# Pairing a minibinder with a cyclic nucleotide-binding domain

A leucine on an exposed strand, offering both backbone hydrogen bonds and a greasy side chain, marks our site on a cyclic nucleotide-binding domain-containing protein from Pseudomonadota.

Target: MNAPLPAVLRFDIQGLAAAITHSHASDALRCQFTQQQWEILAGYMQPFAMQPGQVLIERGSNDQTLYFIESGTLSVHYEDDKGRIRLALVASGTVIGEGAFFSRLPRNATVQASNASKVWCLTALRFKELANRHSPIALELTLAMGGVLAKRLYNRPKRVAVT

Starting binder, 86 residues: DPEDEFEKEFDKILKNFGLSPKDKKKMKKFFKKFYKDYEKNGGNDSGEPDFSHFSNKEFYLTKEELKFFLKFFEKFPKIFKLLKSQ

Here is the predicted structure of the unmutated complex.
Amino acid sequence: MNAPLPAVLRFDIQGLAAAITHSHASDALRCQFTQQQWEILAGYMQPFAMQPGQVLIERGSNDQTLYFIESGTLSVHYEDDKGRIRLALVASGTVIGEGAFFSRLPRNATVQASNASKVWCLTALRFKELANRHSPIALELTLAMGGVLAKRLYNRPKRVAVT
Amino acid sequence: DPEDEFEKEFDKILKNFGLSPKDKKKMKKFFKKFYKDYEKNGGNDSGEPDFSHFSNKEFYLTKEELKFFLKFFEKFPKIFKLLKSQ
Repeated sequence: MNAPLPAVLRFDIQGLAAAITHSHASDALRCQFTQQQWEILAGYMQPFAMQPGQVLIERGSNDQTLYFIESGTLSVHYEDDKGRIRLALVASGTVIGEGAFFSRLPRNATVQASNASKVWCLTALRFKELANRHSPIALELTLAMGGVLAKRLYNRPKRVAVT
Repeated sequence: DPEDEFEKEFDKILKNFGLSPKDKKKMKKFFKKFYKDYEKNGGNDSGEPDFSHFSNKEFYLTKEELKFFLKFFEKFPKIFKLLKSQ
């Protein structure tokens, strides 16, 4: 899976913050956090490295964990009703897993690393703790993820009303 | 010519997959376009690929094409470094 976290290493979120702030991707996570707010958020998340081909999320699993991509590229794919594989690439500077996080339905796609990657996980439980103790951070993050969801719906092959 | 060298490296990977001739042509056309778009947008000066321009792009694949797609991305950083060093 991922390497164990060193006992003395504090989680340095500045790489993720930079990836998010400087992303040019159409589905980039757009959030406005001070340095202190990033450090607070880091306390609720755990980073880990991924090897090419490593599966992060399996379709059909019941899990609402959010993953934020600091580096690398992930593939999101599933088999549609016609037996075709639909695949999307997701670059660094954004979130994965937002669908199940909001819907509470099983994962609708498999996510795996296309190359060596670094991601940060935020479990639903830790998000709830973040929201209870630091509601402005949780609100900003939730709105930013809503923006990501909206942009991903806009870029689908079928036309979808944008609100 | 970096495009011709890319196509040679692509063909080396392609030999190891049981794609139909139609699927081989489709994958070659896609990844040739991918390389051209990537080269035009520069990557970074470190030689590491920057895939942000392809984020949220969707593709329809067969299962064999999916296997090839994933293998290609695993190898692309090495291939790009080799081509850039020429």

That leucine is target Leu89. The binder pairs a strand with target Ile85, Leu87 and Leu89 and lays its third helix across the neighbouring sheet. All structures and outcomes here are computed, and none has been checked by experiment.

Substitutions always refer to the binder. Each variant is built on and compared with the current lead, initially the starting design.

## The paired strand and its neighbours

Q: Does Glu58→Asp/Leu66→Ala strengthen predicted binding?

A: No, it about matches the lead, which stays. The shorter Asp58 keeps the salt bridge to target Arg86. Ala66 still touches target Ile85 but no longer reaches His77.

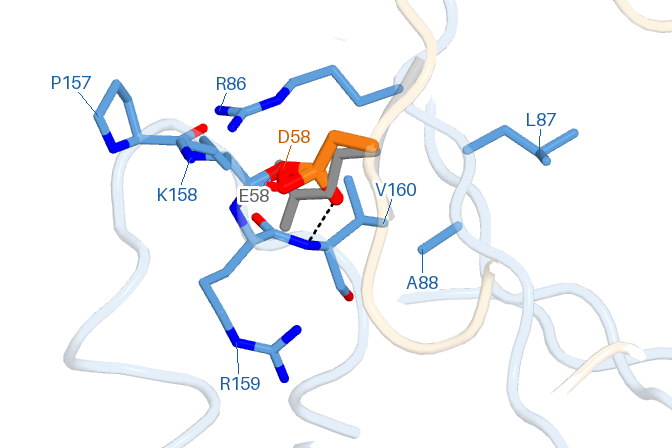
Glu58→Asp near target Arg86, with the old side chain gray, the new one orange and target residues blue. Dashes in these pictures mark polar contacts in a single prediction; a bond that most other predictions lack is treated as absent in the text.

Q: Does Phe51→Trp/Asn56→Arg weaken the modelled interaction?

A: Yes, it does. Phe51 originally rests against target Thr73, and Asn56 against target Asp27 and Arg152. The variant cannot be placed reliably, so its contacts offer no explanation.

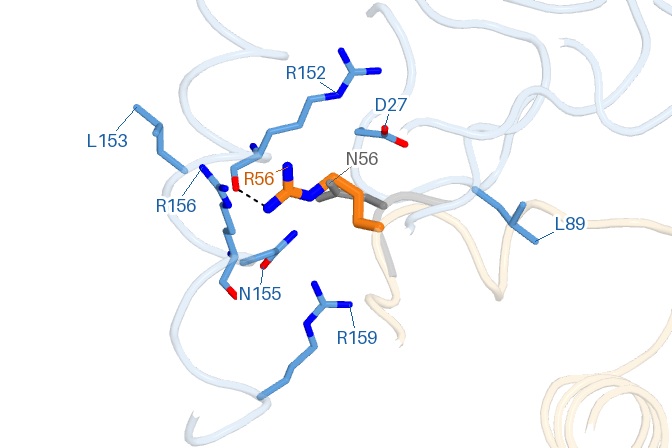
Asn56→Arg near target Asp27, Leu89 and Arg152.

Q: What is expected of Asn56→His/Lys57→Gln/Leu61→Phe?

A: Likely impaired binding. All three original residues make backbone hydrogen bonds to the target strand, at Leu89 or Ile85. Again the placement is too uncertain to show what changes.

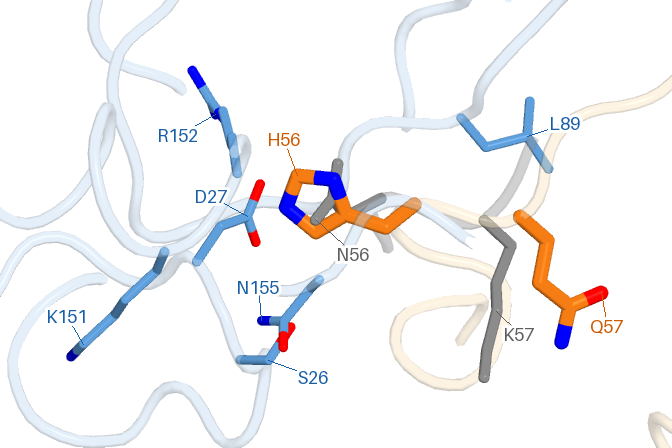
Asn56→His/Lys57→Gln near target Asp27, Leu89 and Arg152.

Q: Tighter or looser predicted binding after Ser55→Phe/Phe59→Ile/Tyr60→Gln?

A: Neither, really, so the lead stands. Phe55 trades hydrogen bonds to target Asp27 and Ala91 for contact with Leu89. Ile59 keeps target Leu87 but loses Leu89, while Gln60 stays against target Arg84 and Arg86. The binder shifts, and a new hydrogen bond from its Glu58 to target Tyr78 may offset some losses.

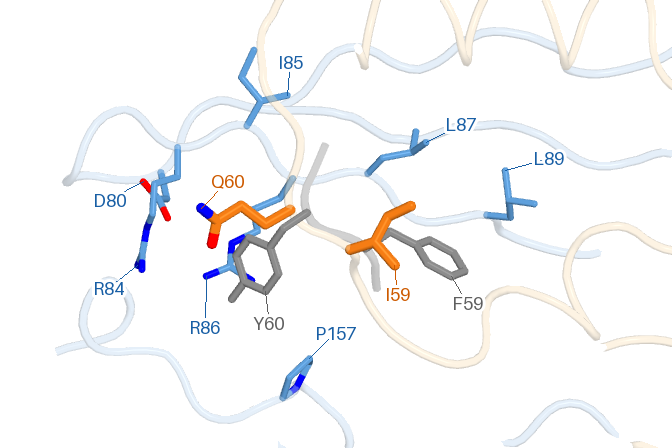
Phe59→Ile/Tyr60→Gln near target Arg84, Arg86 and Leu87.

## Where helix and strand meet the sheet

Q: Is Phe69→Tyr/Glu74→Asp predicted to be at least as good as the current lead?

A: Yes, it surpasses it and becomes the lead. Tyr69 keeps the ring against target Leu87 and Leu89 and adds a hydrogen bond to Ser114. Asp74 gives up contacts with target Pro52 and Ser114. The hydroxyl is the plausible gain, since it suits the polar rim of a greasy patch, but neither substitution is tested alone.

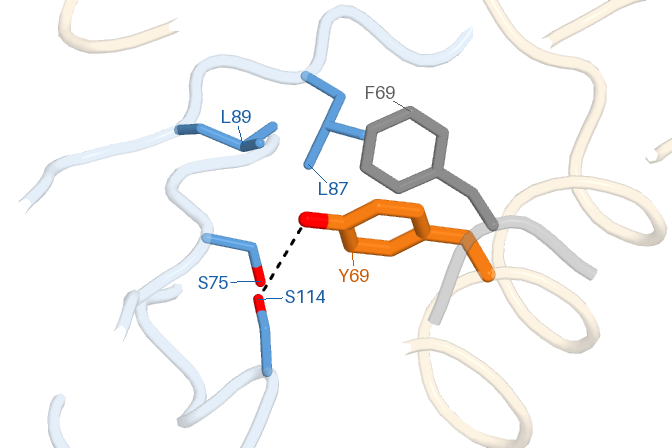
Phe69→Tyr near target Leu87, Leu89 and Ser114.

Q: Does Ser55→Val/Lys63→Gln/Phe73→Tyr bring stronger computed binding?

A: No, binding weakens sharply. Val55 loses the hydrogen bonds to target Asp27 and Ala91, and Gln63 loses the salt bridge to target Glu79. Tyr73 bonds to the backbone of target Pro52 but leaves Thr73 and Asn115. One new polar contact apparently cannot cover these losses.

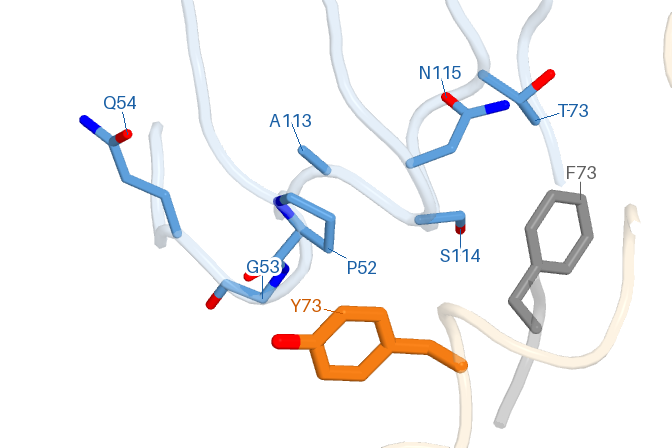
Phe73→Tyr near target Pro52, Gly53 and Ser114.

Q: Does Lys33→Ala/Asn56→Gly/Tyr60→Asp weaken the predicted interaction?

A: No, it tightens, and all three carry forward. Tyr60 merely lies against target Arg84 and Arg86, whereas Asp60 forms salt bridges with Arg86 and Arg159, a likely benefit on this positive surface. Gly56 sheds its side-chain contacts but keeps the backbone bond to target Leu89. Position 33 has no lasting contact either way.

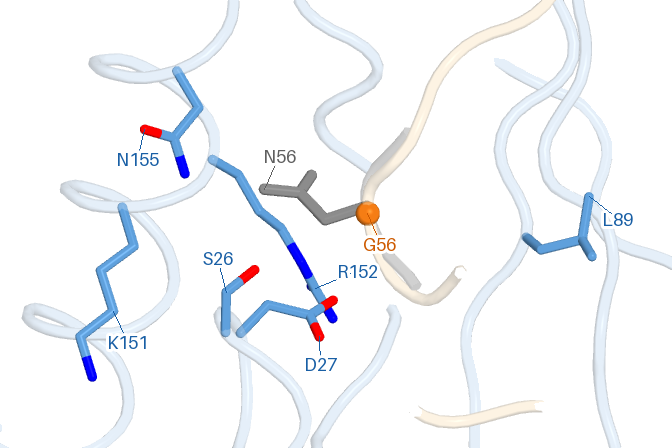
Asn56→Gly near target Asp27, Leu89 and Arg152.

Q: How is Phe59→Trp/Leu70→Gln expected to fare?

A: Likely worse than the lead. Trp59 retains the backbone bond to target Leu87 and the contact with Leu89. Position 70 swaps nonpolar contact with target Gln112 for a hydrogen bond, which may not repay the cost of removing water from two amides.

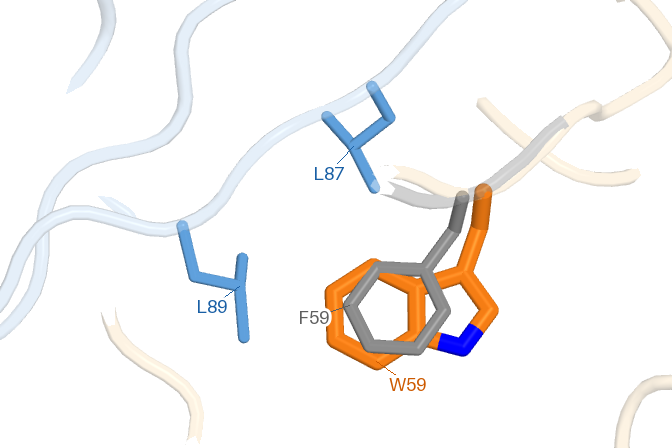
Phe59→Trp beside target Leu87 and Leu89.

Q: Tighter or looser in the model after Leu61→Ile/Leu70→Gly/Phe73→Met?

A: Much looser. Ile61 preserves the strand pairing, but Gly70 loses target Gln112. Met73 keeps only target Ser114, dropping Thr73 and Asn115. Helix 3 covers less surface, and glycine may also destabilize it.

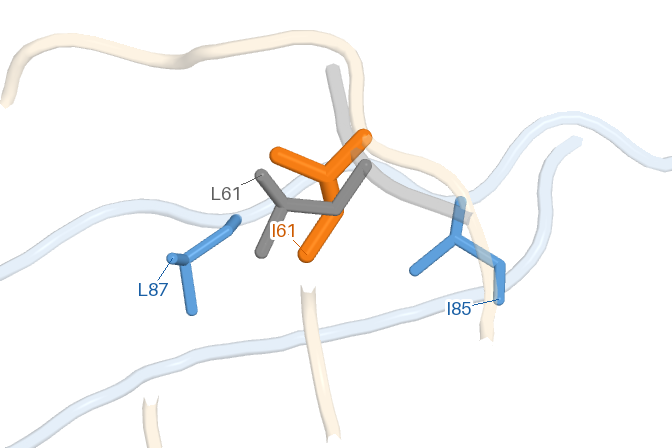
Leu61→Ile beside target Ile85 and Leu87.

## The loop and the helices

Q: Does Ser52→Ala/His53→Arg at least match the lead in predicted binding?

A: Yes, and it beats it, becoming the new lead. Ala52 touches target Ala25 just as serine does, and neither residue at 53 holds a contact. Binder Phe73 gains target Leu89, but the local contacts do not explain the improvement.

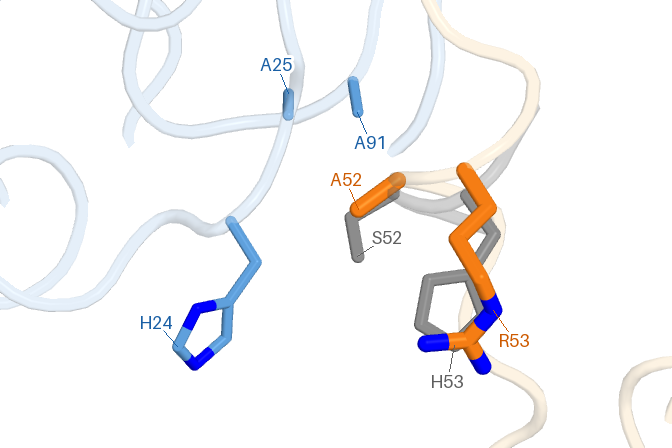
Ser52→Ala/His53→Arg near target His24, Ala25 and Ala91.

Q: Does Glu65→Gln/Phe73→Ala strengthen modelled binding?

A: No, it weakens greatly. Position 65 engages nothing on the target, while Phe73 spans target Thr73, Leu89, Ser114 and Asn115. Alanine reaches only Ser114, so the missing ring is the likely cause. Binder Lys63 also loses its salt bridge to target Glu79.

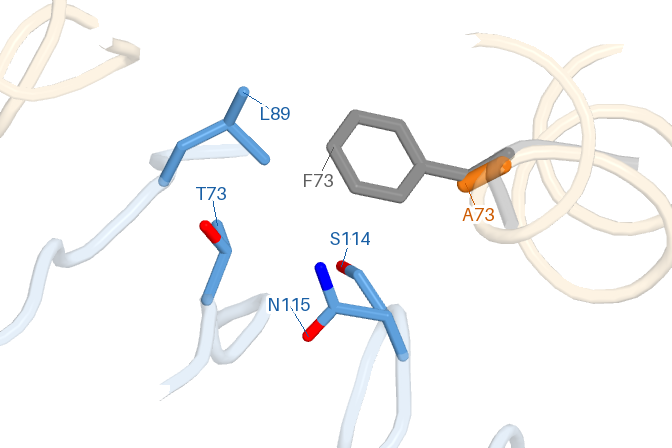
Phe73→Ala near target Thr73, Leu89, Ser114 and Asn115.

Q: Does Lys40→Ala/Glu48→Lys weaken the computed interaction?

A: Yes, severely. Neither position holds onto the target before or after, so contacts cannot account for it. An effect on the binder's own fold is possible.

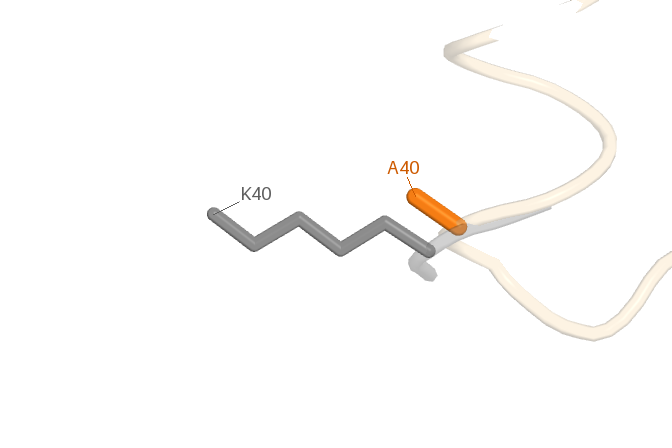
Lys40→Ala, with no target residue close enough to draw.

## Around target Ile85 and Leu87

Q: What is the expected outcome of Phe30→Asn/Leu61→Trp?

A: Likely far weaker binding. Trp61 keeps leucine's backbone bond to target Ile85 and its contact with Leu87. Phe30 only grazes target Leu87 and Leu89, and Asn30 loses even that. A polar group here may disturb the core behind the interface, as binder Phe73 also slips off target Leu89.

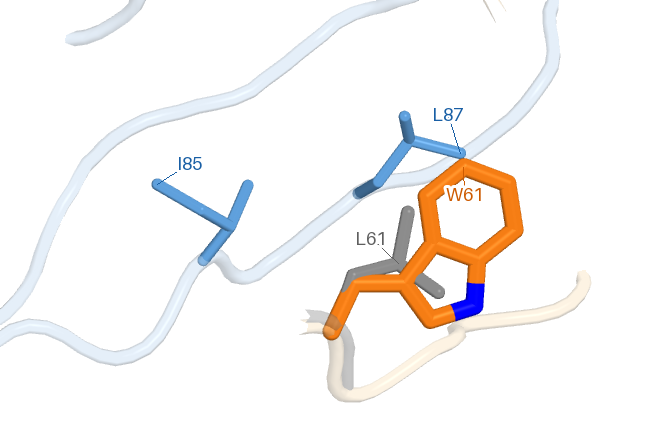
Leu61→Trp beside target Ile85 and Leu87.

Q: Tighter or looser predicted binding after Phe6→Val/Leu61→Met/Leu66→Phe?

A: Looser. Met61 and Phe66 keep the leucines' partners, target Ile85, Leu87 and His77, and position 6 makes no contact. Elsewhere, binder Phe73 leaves target Leu89 and binder Lys26 nears the like-charged target Arg84. Either could contribute.

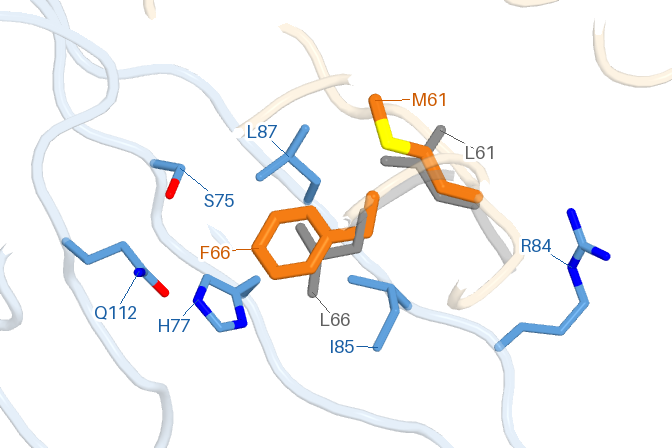
Leu61→Met/Leu66→Phe near target His77, Ile85 and Leu87.

Q: Is Lys26→Arg/Tyr69→Arg predicted to hold level with the lead?

A: No, it falls far short. Position 26 has no persistent partner. Arg69 hydrogen-bonds to target Ser75 but abandons Leu87, Leu89 and Ser114. A charged side chain is probably a poor cover for two leucines.

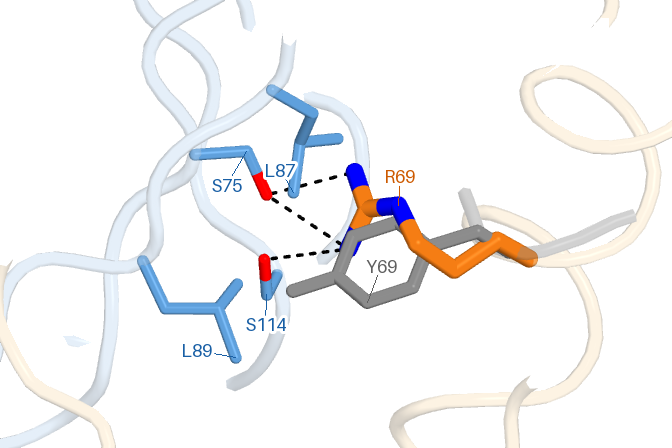
Tyr69→Arg near target Ser75, Leu87, Leu89 and Ser114.

Q: Does Phe54→Asp/Leu61→Phe bring stronger predicted binding?

A: No, it is much weaker. Phe54 brushes target Leu89, whereas Asp54 brushes target Ser26. Phe61 keeps the strand pairing and adds side-chain contact with target Ile85. However, the binder shifts and its loop loses target Ala25, Asp27 and Ala91, which may explain the drop.

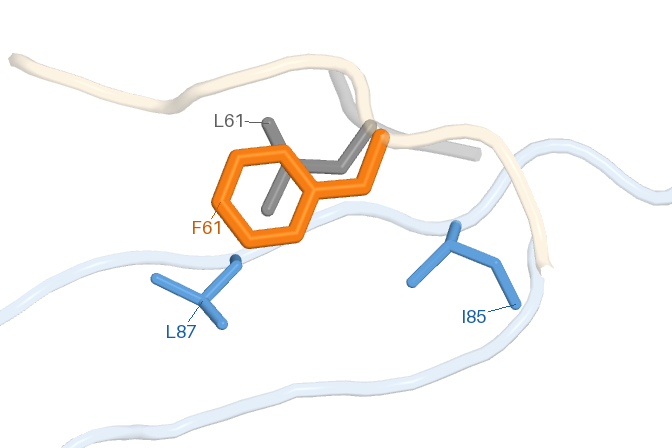
Leu61→Phe beside target Ile85 and Leu87.

Q: Does Asp37→Ala/Leu61→Met/Leu66→Phe weaken the modelled interaction?

A: Yes, it does. Position 37 makes no contact, and Met61 and Phe66 again keep their target partners, but binder Asp60 loses its salt bridge to target Arg86. Both variants carrying Met61 and Phe66 fall behind, which casts suspicion on the pair without isolating it.

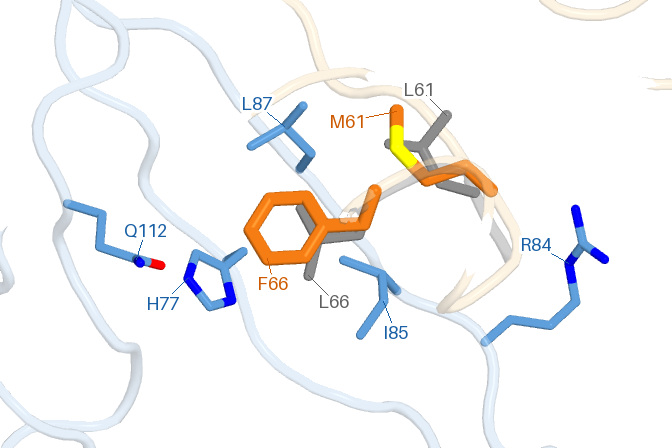
Leu61→Met/Leu66→Phe near target His77, Ile85 and Gln112.

## What this target wants

The best design combines Lys33→Ala/Ser52→Ala/His53→Arg/Asn56→Gly/Tyr60→Asp/Phe69→Tyr/Glu74→Asp. Its predicted binding is far better than the starting design's, with a confidently modelled interface.

Final binder: DPEDEFEKEFDKILKNFGLSPKDKKKMKKFFKAFYKDYEKNGGNDSGEPDFARFSGKEFDLTKEELKFYLKFFDKFPKIFKLLKSQ

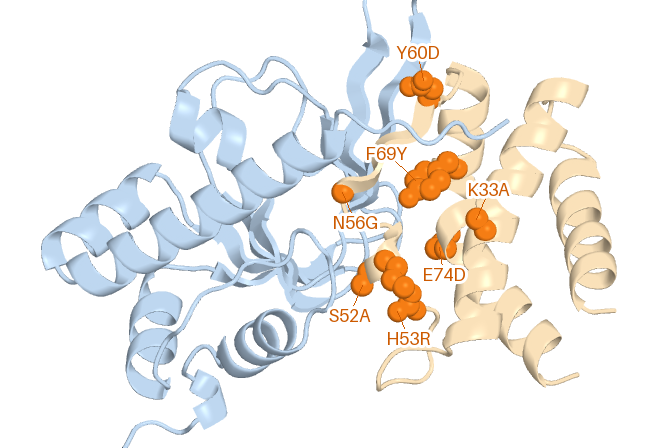
The final complex, with the target pale blue, the binder pale orange and side chains that differ from the start as orange spheres.

The predictions favor a binder strand whose backbone, at Gly56, Phe59 and Leu61, pairs with target Leu89, Leu87 and Ile85. Acidic side chains suit the adjacent arginines: binder Asp60 meets target Arg86 and Arg159, and binder Glu58 ends up paired with target Arg156. At the edges, binder Lys63 bridges to target Glu79, and binder Ser55 hydrogen-bonds to target Asp27 and Ala91.

Over the sheet, they favor aromatic rings, with binder Tyr69 covering both target leucines while bonding to Ser114, and binder Phe73 reaching from target Leu89 to Asn115. Leucine remains the safest choice at binder positions 61 and 70.

Since substitutions always come in groups, the warnings are inferences. The predictions argue against removing the rings at binder 69 or 73, enlarging the side chain at 61 or 66, and making Phe30 or Phe54 polar. They also counsel care with residues away from the target, where changes can still cost heavily.